User: A lysine on a target loop forms a salt bridge with my starting nanobody. The target is a DUF6705 domain-containing protein from Bacteroidaceae, possibly just one domain of it.

Target: MKRIEFVLCLFFISTVSFAQKEIAPTKNLDAYIGTWMYQSNDTIFKIVLKKGYAEDQHMIINGLMGGYFLSVKGIIVENYFSIRDTIWHLDKKKGTQDFSIWASNNATSLDYIDPNRVGVLFYDQRKKHFGGKGILGGKILLLSSDKIRWHLDEKLGLALEEPDEYTELIGFSVPSDVIMTKEKEQ

Starting nanobody: QVKLQESGGGLVQPGESLTLSCAVSVRFDIRLPMGWYRQAPGKQREMVASIYFFGVIIYLDSVKGRFTVSRDNTKNTVKLQMNSLKPEDTAIYYCNARLFDRGGYEDYWGQGTQVTVSS

Backbone model:
């Protein structure tokens, strides 16, 4: 009579620690997506905004990546509309990413997020504010489904050591406080 | 240039408390997560506590429940409250700020402050 020994195999259920990134809350970002235009006299200024996000190993921050276009007297002065990046990698040293506008509304850090306002990081391609680190104090106010206020402030940014070019950086190469109208999709 | 200035280090007995403070020379920028790192002799620098975007706080496991990182009511000062200190906490403590940009990031470090917990 063969004795059948049941060996009790203790299955060690190893719980793999799943590190999840925090997602910063945002509101109403889709309302800002599209192309917005201002025209006065011979100047045409446009911005384009599309959905993207910034991330590092701990955080995901939903936002808008964008570019801009400027023509004066029928001559294209700047065209930064072709942006391909949708992810801003905050913890990697990659080549310069191609957006000139970043916008989001998670910066308040309180329980309230205004769905009609996004803060703007703007990289003026002809005036390199703060050594090219851009300005931080810009905003877009959503006035209606087809109107925004675009507002830039050159005094707000990270003040690093003052190279001589810092004193050259009053104002912007683009309109800095204008109402813009949403262009219809083609 | 971003400058960071730590204060509050010293020599303490096991179980005592210290508060470290870090002043930042520039206006707070939301691209500037801040935190505390430490380096004991012969060891690599390790993250102790960091304040990220939107108030997300990350701690080294061995300090959870004993250490608390906070931002002062101003946006330009970060503090580390260290309670129930142990000899293993002996290290140089560095304040760090990380500025994000389109091309990568830049780290800014203070000169460090010594914390010694006698055995």
């Amino acid at each position: 009579m063969k004795r059948i020994e049941f060996v009790l195999c203790l299955f060690f259920i190893s719980t793999v620690s799943f590190a999840q990134k925090e997602i910063a809350p945002t509101k109403n970002l889709d309302a800002y997506i599209g192309t917005w235009m201002y025209q006065s006299n011979d100047t045409i200024f446009k911005i384009v905004l599309k959905k993207g996000y910034a991330e590092d190993q701990h955080m995901i921050i939903n936002g808008l990546m964008g570019g801009y276009f400027l023509s004066v007297k029928g001559i294209i002065v700047e065209n930064y509309f072709s942006i391909r990046d949708t992810i801003w990698h905050l913890d990697k040293k990659k080549g310069t990413q191609d957006f000139s506008i970043w916008a989001s509304n998670n910066a308040t850090s309180l329980d309230y997020i205004d769905p009609n306002r996004v803060g703007v990081l703007f990289y003026d391609q002809r005036k390199k504010h703060f050594g090219g680190k851009g300005i931080l104090g810009g905003k877009i106010l959503l006035l209606s489904s087809d109107k925004i206020r675009w507002h830039l402030d050159e005094k707000l940014g990270l003040a690093l050591e003052e190279p001589d070019e810092y004193t050259e950086l009053i104002g912007f190469s683009v309109p800095s406080d204008v109402i813009m109208t949403k262009e219809k999709e083609q | 240039q971003v400058k960071l200035q730590e204060s509050g280090g010293g020599l303490v007995q096991p179980g005592e408390s210290l508060t470290l403070s870090c002043a930042v020379s520039v206006r707070f920028d939301i691209r500037l997560p801040m935190g505390w790192y430490r380096q004991a002799p012969g060891k690599q620098r390790e993250m102790v506590a960091s304040i990220y975007f939107f108030g997300v706080i990350i701690y080294l496991d061995s300090v959870k429940g004993r250490f608390t990182v906070s931002r002062d009511n101003t946006k330009n000062t970060v503090k580390l409250q260290m309670n129930s200190l142990k000899p293993e906490d002996t290290a140089i403590y560095y304040c760090n700020a990380r500025l994000f940009d389109r091309g990568g990031y830049e780290d800014y470090w203070g000169q460090g402050t010594q914390v010694t917990v006698s055995s």

How does it sit?

Expert: All structures and binding effects here come from prediction, not laboratory measurement. With each chain numbered sequentially, that lysine is target Lys133, paired with binder Asp101. CDR2 lies on the target's strands, while CDR3 mostly meets its loops.

User: What is your estimate for Phe100Arg, Gly104Tyr and Tyr105Trp: stronger, weaker or unchanged binding?

Expert: Much weaker, by this prediction. In CDR3, Phe100 packs against target Leu90, and Tyr105 against target residues 91 to 93. The variant has no reliable pose, so the cause is uncertain, though a charge would suit leucine poorly.

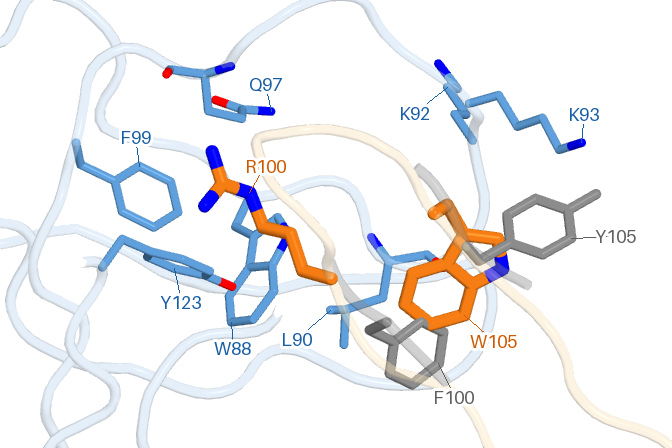
Tyr105Trp and Phe100Arg near target Leu90 and Lys92, with old side chains gray, new ones orange and target residues blue. The close-ups each come from a single predicted structure, whose polar contacts are dashed; the text counts only contacts that most of the models share.

User: Are Asp29Ile and Tyr52Asn likely to reinforce the interaction?

Expert: No, they are predicted to undermine it. CDR2's Tyr52 rests on target Asp56 and Met59, which the shorter asparagine only grazes. Ile29 in CDR1 finds no lasting partner, and the pose shifts. Losing the ring's broad surface may be the cost.

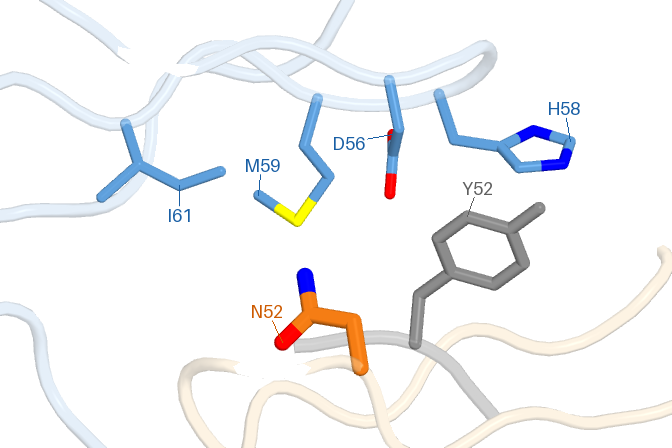
Tyr52Asn beside target Asp56, Met59 and Ile61.

User: Do Tyr52Glu and Phe54Leu bind better or worse than the parent sequence?

Expert: Far worse, as modelled. CDR2 gives up rings that touch target Asp56, Met59 and Asn106, and no dependable pose emerges. Glutamate may be repelled by the target's aspartate.

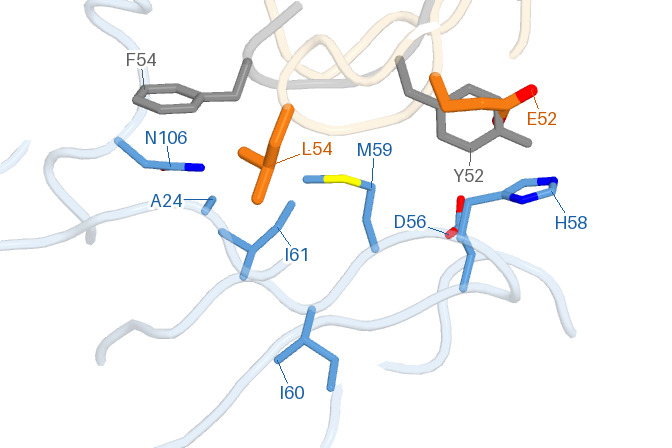
Phe54Leu and Tyr52Glu overlaid on the earlier pose, near target Asp56, Met59 and Asn106.

User: Plainly, do Arg102Leu and Gly104Gln help or harm?

Expert: They harm predicted binding badly, leaving the pose unresolved. Binder Arg102 lies against target Tyr123 and hydrogen-bonds to the backbone of target Gln97 and Phe99. Leucine lacks its reach and polar tip, although replacing the flexible Gly104 could also matter.

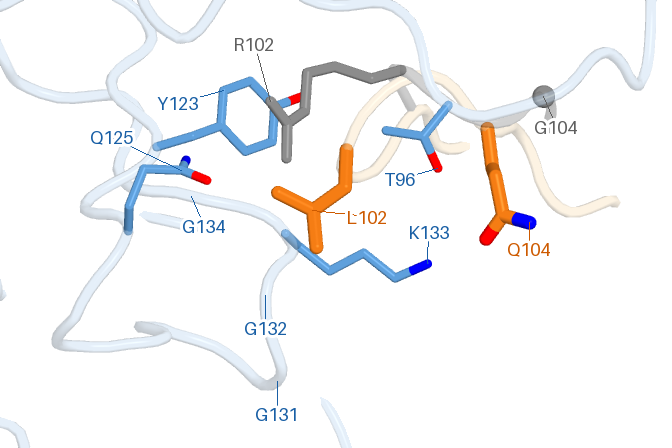
Arg102Leu and Gly104Gln overlaid on the earlier pose, near target Thr96, Tyr123 and Gln125.

User: How would you estimate the effect of Met34Leu, Val56Asn and Gly103Asp?

Expert: They strengthen predicted binding, and this variant becomes the parent sequence. CDR3's Asp103 hydrogen-bonds to the backbone of target Gln97, although neighboring Arg102 loses its own backbone bond there. In CDR2, position 56 moves from target Met59 to Ala24, while CDR1's position 34 stays off the interface. No substitution can be credited alone.

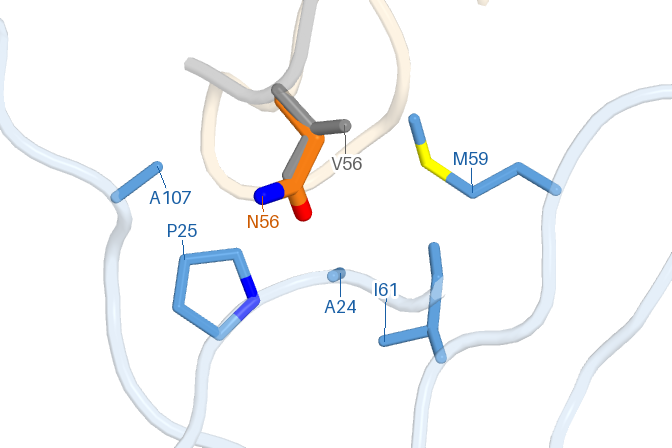
Val56Asn near target Ala24 and Met59, with the old binder laid onto the new pose.

User: Is reinforcement likely from Arg31Asn, Gly55Ile and Tyr105Ser?

Expert: No, the modelled interaction is undermined. Position 31 in CDR1 leaves target Leu136 for the backbone of Ala107. Ile55 in CDR2 reaches target Asp111 and Ile113, and Ser105 trades packing for hydrogen bonds to the target backbone. The pose shifts and binder Phe53 loses target Trp88 and Leu90, perhaps outweighing those gains.

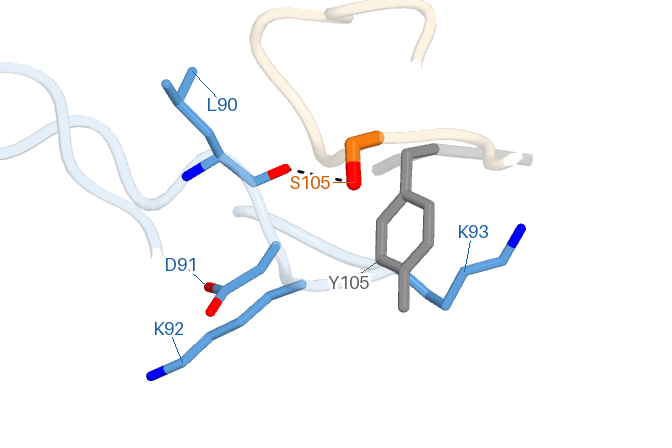
Tyr105Ser beside target Leu90, Asp91, Lys92 and Lys93.

User: Is binding better or worse with Asp29Glu, Phe53Arg and Tyr105Trp?

Expert: Much worse in the prediction, with no trustworthy pose. Phe53 sits among target Ile61, Trp88, Leu90 and Trp102, a hydrophobic patch where arginine's charge is probably costly. The peripheral Glu29 or bulky Trp105 may contribute too.

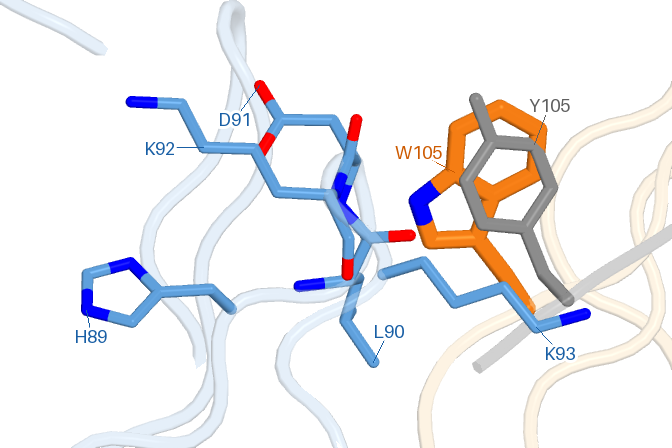
Tyr105Trp near target Leu90, Lys92 and Lys93.

User: Do Ile30Gly and Arg31Asn help or harm?

Expert: They help predicted binding, and both are carried forward. Arg31 simply packs on target Leu136, whereas Asn31 also hydrogen-bonds to its backbone. Position 30 has no steady contact either way, but glycine may let CDR1 bend into place. Asn31's earlier appearance, with other substitutions and a different pose, suggests that context matters.

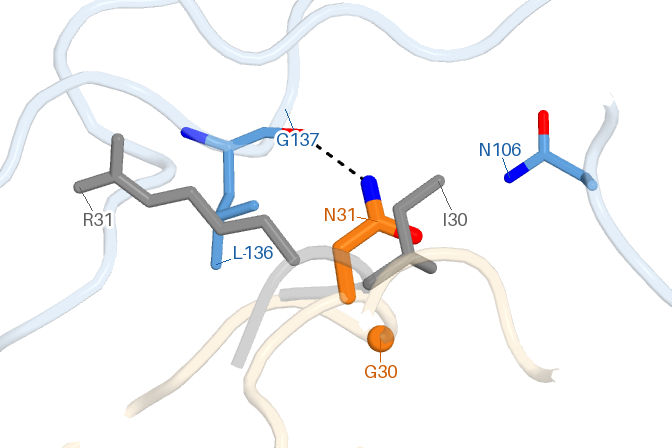
Arg31Asn and Ile30Gly near target Leu136, with the old binder laid onto the new pose.

User: What is your estimate for Arg27Lys and Ile58Val?

Expert: Stronger predicted binding, giving a new parent sequence. CDR1's position 27 swaps a glancing contact with target Lys155 for one with Ala159. In CDR2, the smaller Val58 keeps target Met59 but lets go of Glu22 and His58, while binder Tyr105 gains target Leu90. These modest changes don't clearly explain the improvement.

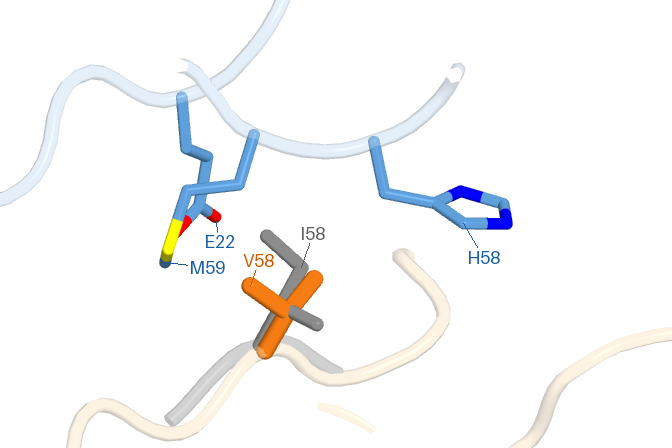
Ile58Val beside target Glu22, His58 and Met59.

User: Are Tyr105Ser and Glu106Tyr likely to reinforce binding?

Expert: No, it is expected to weaken sharply. CDR3's Glu106 forms a salt bridge with target Lys133, which the neutral tyrosine only brushes. Ser105 bonds to the backbone of target Leu90 but gives up the ring's packing. The lost charge pair is a plausible cause.

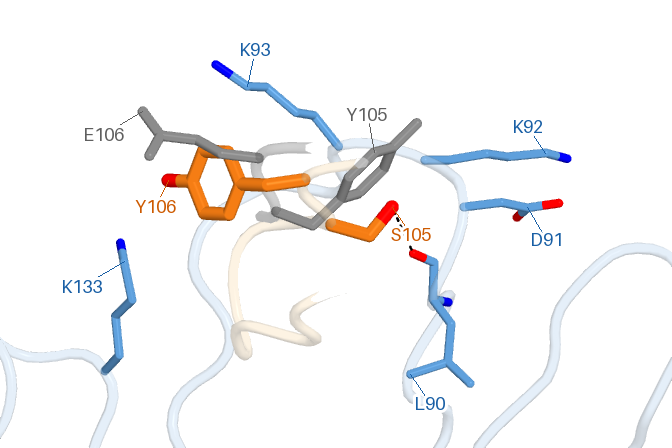
Tyr105Ser and Glu106Tyr near target Leu90 and Lys133.

User: Do Gly55Ile, Tyr105Ser and Asp107Glu bind better or worse than the parent sequence?

Expert: Far worse, by prediction. Ile55 presses on target Ala107 and Thr108, Ser105 again bonds to the target backbone, and CDR3's position 107 stays out of contact. Binder Phe54 loses target Ala103, and Asn31 its bond to target Leu136. Added bulk at 55 may displace the loops.

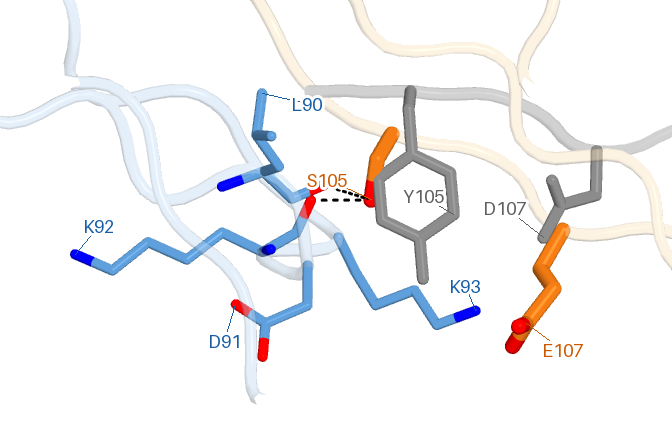
Tyr105Ser and Asp107Glu, shown with target Leu90 and Lys92.

User: Do Gly55Ile and Asp101Thr help or harm?

Expert: They harm modelled binding greatly. Thr101 replaces the salt bridge to target Lys133 with packing and gains a backbone bond to target Trp88. Ile55 makes only glancing contacts, while binder Tyr52 loses target Ile61 and Leu90. Either substitution could be responsible.

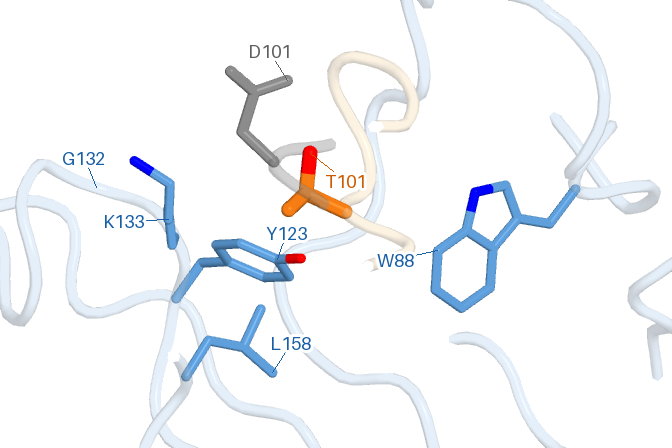
Asp101Thr near target Trp88 and Lys133.

User: Would you estimate that Phe53Asn and Gly55Ile strengthen, weaken or preserve binding?

Expert: They weaken it greatly, by this prediction. Position 53 leaves target Trp88, Leu90 and Trp102 to bond with the backbone of target Asn106, and Ile55 meets target Leu110. A small polar side chain probably cannot cover the hydrophobic patch.

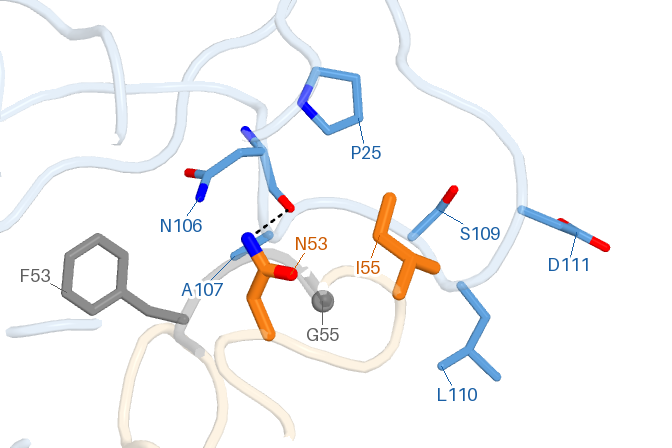
Phe53Asn and Gly55Ile near target Asn106 and Leu110, with the old binder laid onto the new pose.

User: Is the interaction likely reinforced by Phe53Asn, Asp101Thr and Glu106Tyr?

Expert: No, it is severely undermined in the model. Asn53 again leaves the tryptophans, and the pose shifts. Thr101 and Tyr106 both touch target Lys133, but neither can balance its charge.

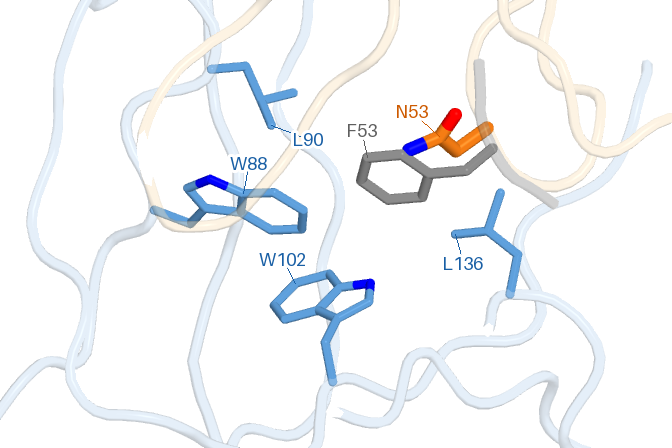
Phe53Asn, shown with target Trp88, Leu90 and Trp102.

User: Is binding better or worse with Asp29Met, Asp101Thr and Tyr105Ser?

Expert: Better, as predicted, so all three are kept. Met29 trades packing on target Leu156 for light contact with Gly157 and Leu158, while binder Lys27 and Phe28 settle against target Ala159, Phe28 with a backbone hydrogen bond. Thr101 packs on target Lys133, and Ser105 only skims target Leu90 and Lys93. Closer CDR1 pairing may explain the gain. Thr101 and Ser105 appear tolerable here, where Gly55 and Glu106 remain.

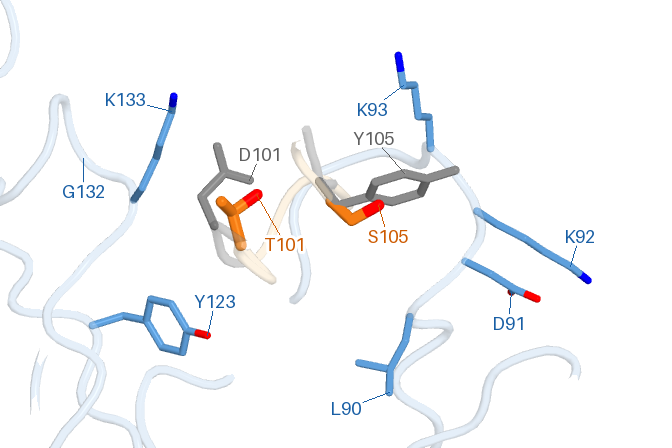
Tyr105Ser and Asp101Thr near target Leu90, Lys93 and Lys133.

User: Which design is best overall?

Expert: This last variant, which has a confidently modelled interface and is predicted to bind far better than the start.

Final nanobody: QVKLQESGGGLVQPGESLTLSCAVSVKFMGNLPLGWYRQAPGKQREMVASIYFFGNIVYLDSVKGRFTVSRDNTKNTVKLQMNSLKPEDTAIYYCNARLFTRDGSEDYWGQGTQVTVSS

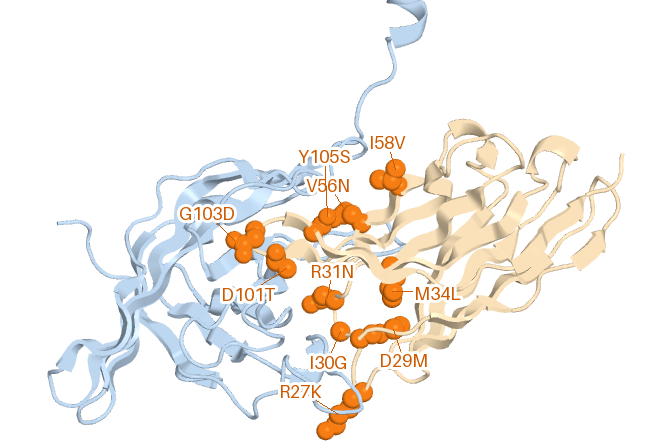
The whole final complex, with the target pale blue, the binder pale orange and side chains that differ from the start as orange spheres.

User: What does this target want from a binder?

Expert: The predictions favor aromatic side chains at binder positions 52 to 54, covering target Met59, Ile61, Trp88, Leu90, Trp102 and Leu121, with Phe100 also on Trp88 and Leu90. In CDR3, they favor long, polar Arg102 and a hydrogen-bonding Asp103 beside target Thr96 and Gln97, plus acidic Glu106 facing target Lys133. CDR1 does best pairing with the backbone of target residues 156 to 159, with Asn31 also bonding to target Leu136. Binder positions 101 and 105 can accept small polar residues.

The predictions disfavor polar or charged replacements at 52 and 53, isoleucine in place of Gly55, tryptophan at 105 and loss of the acid at 106. Every variant combines substitutions, so each preference is an inference.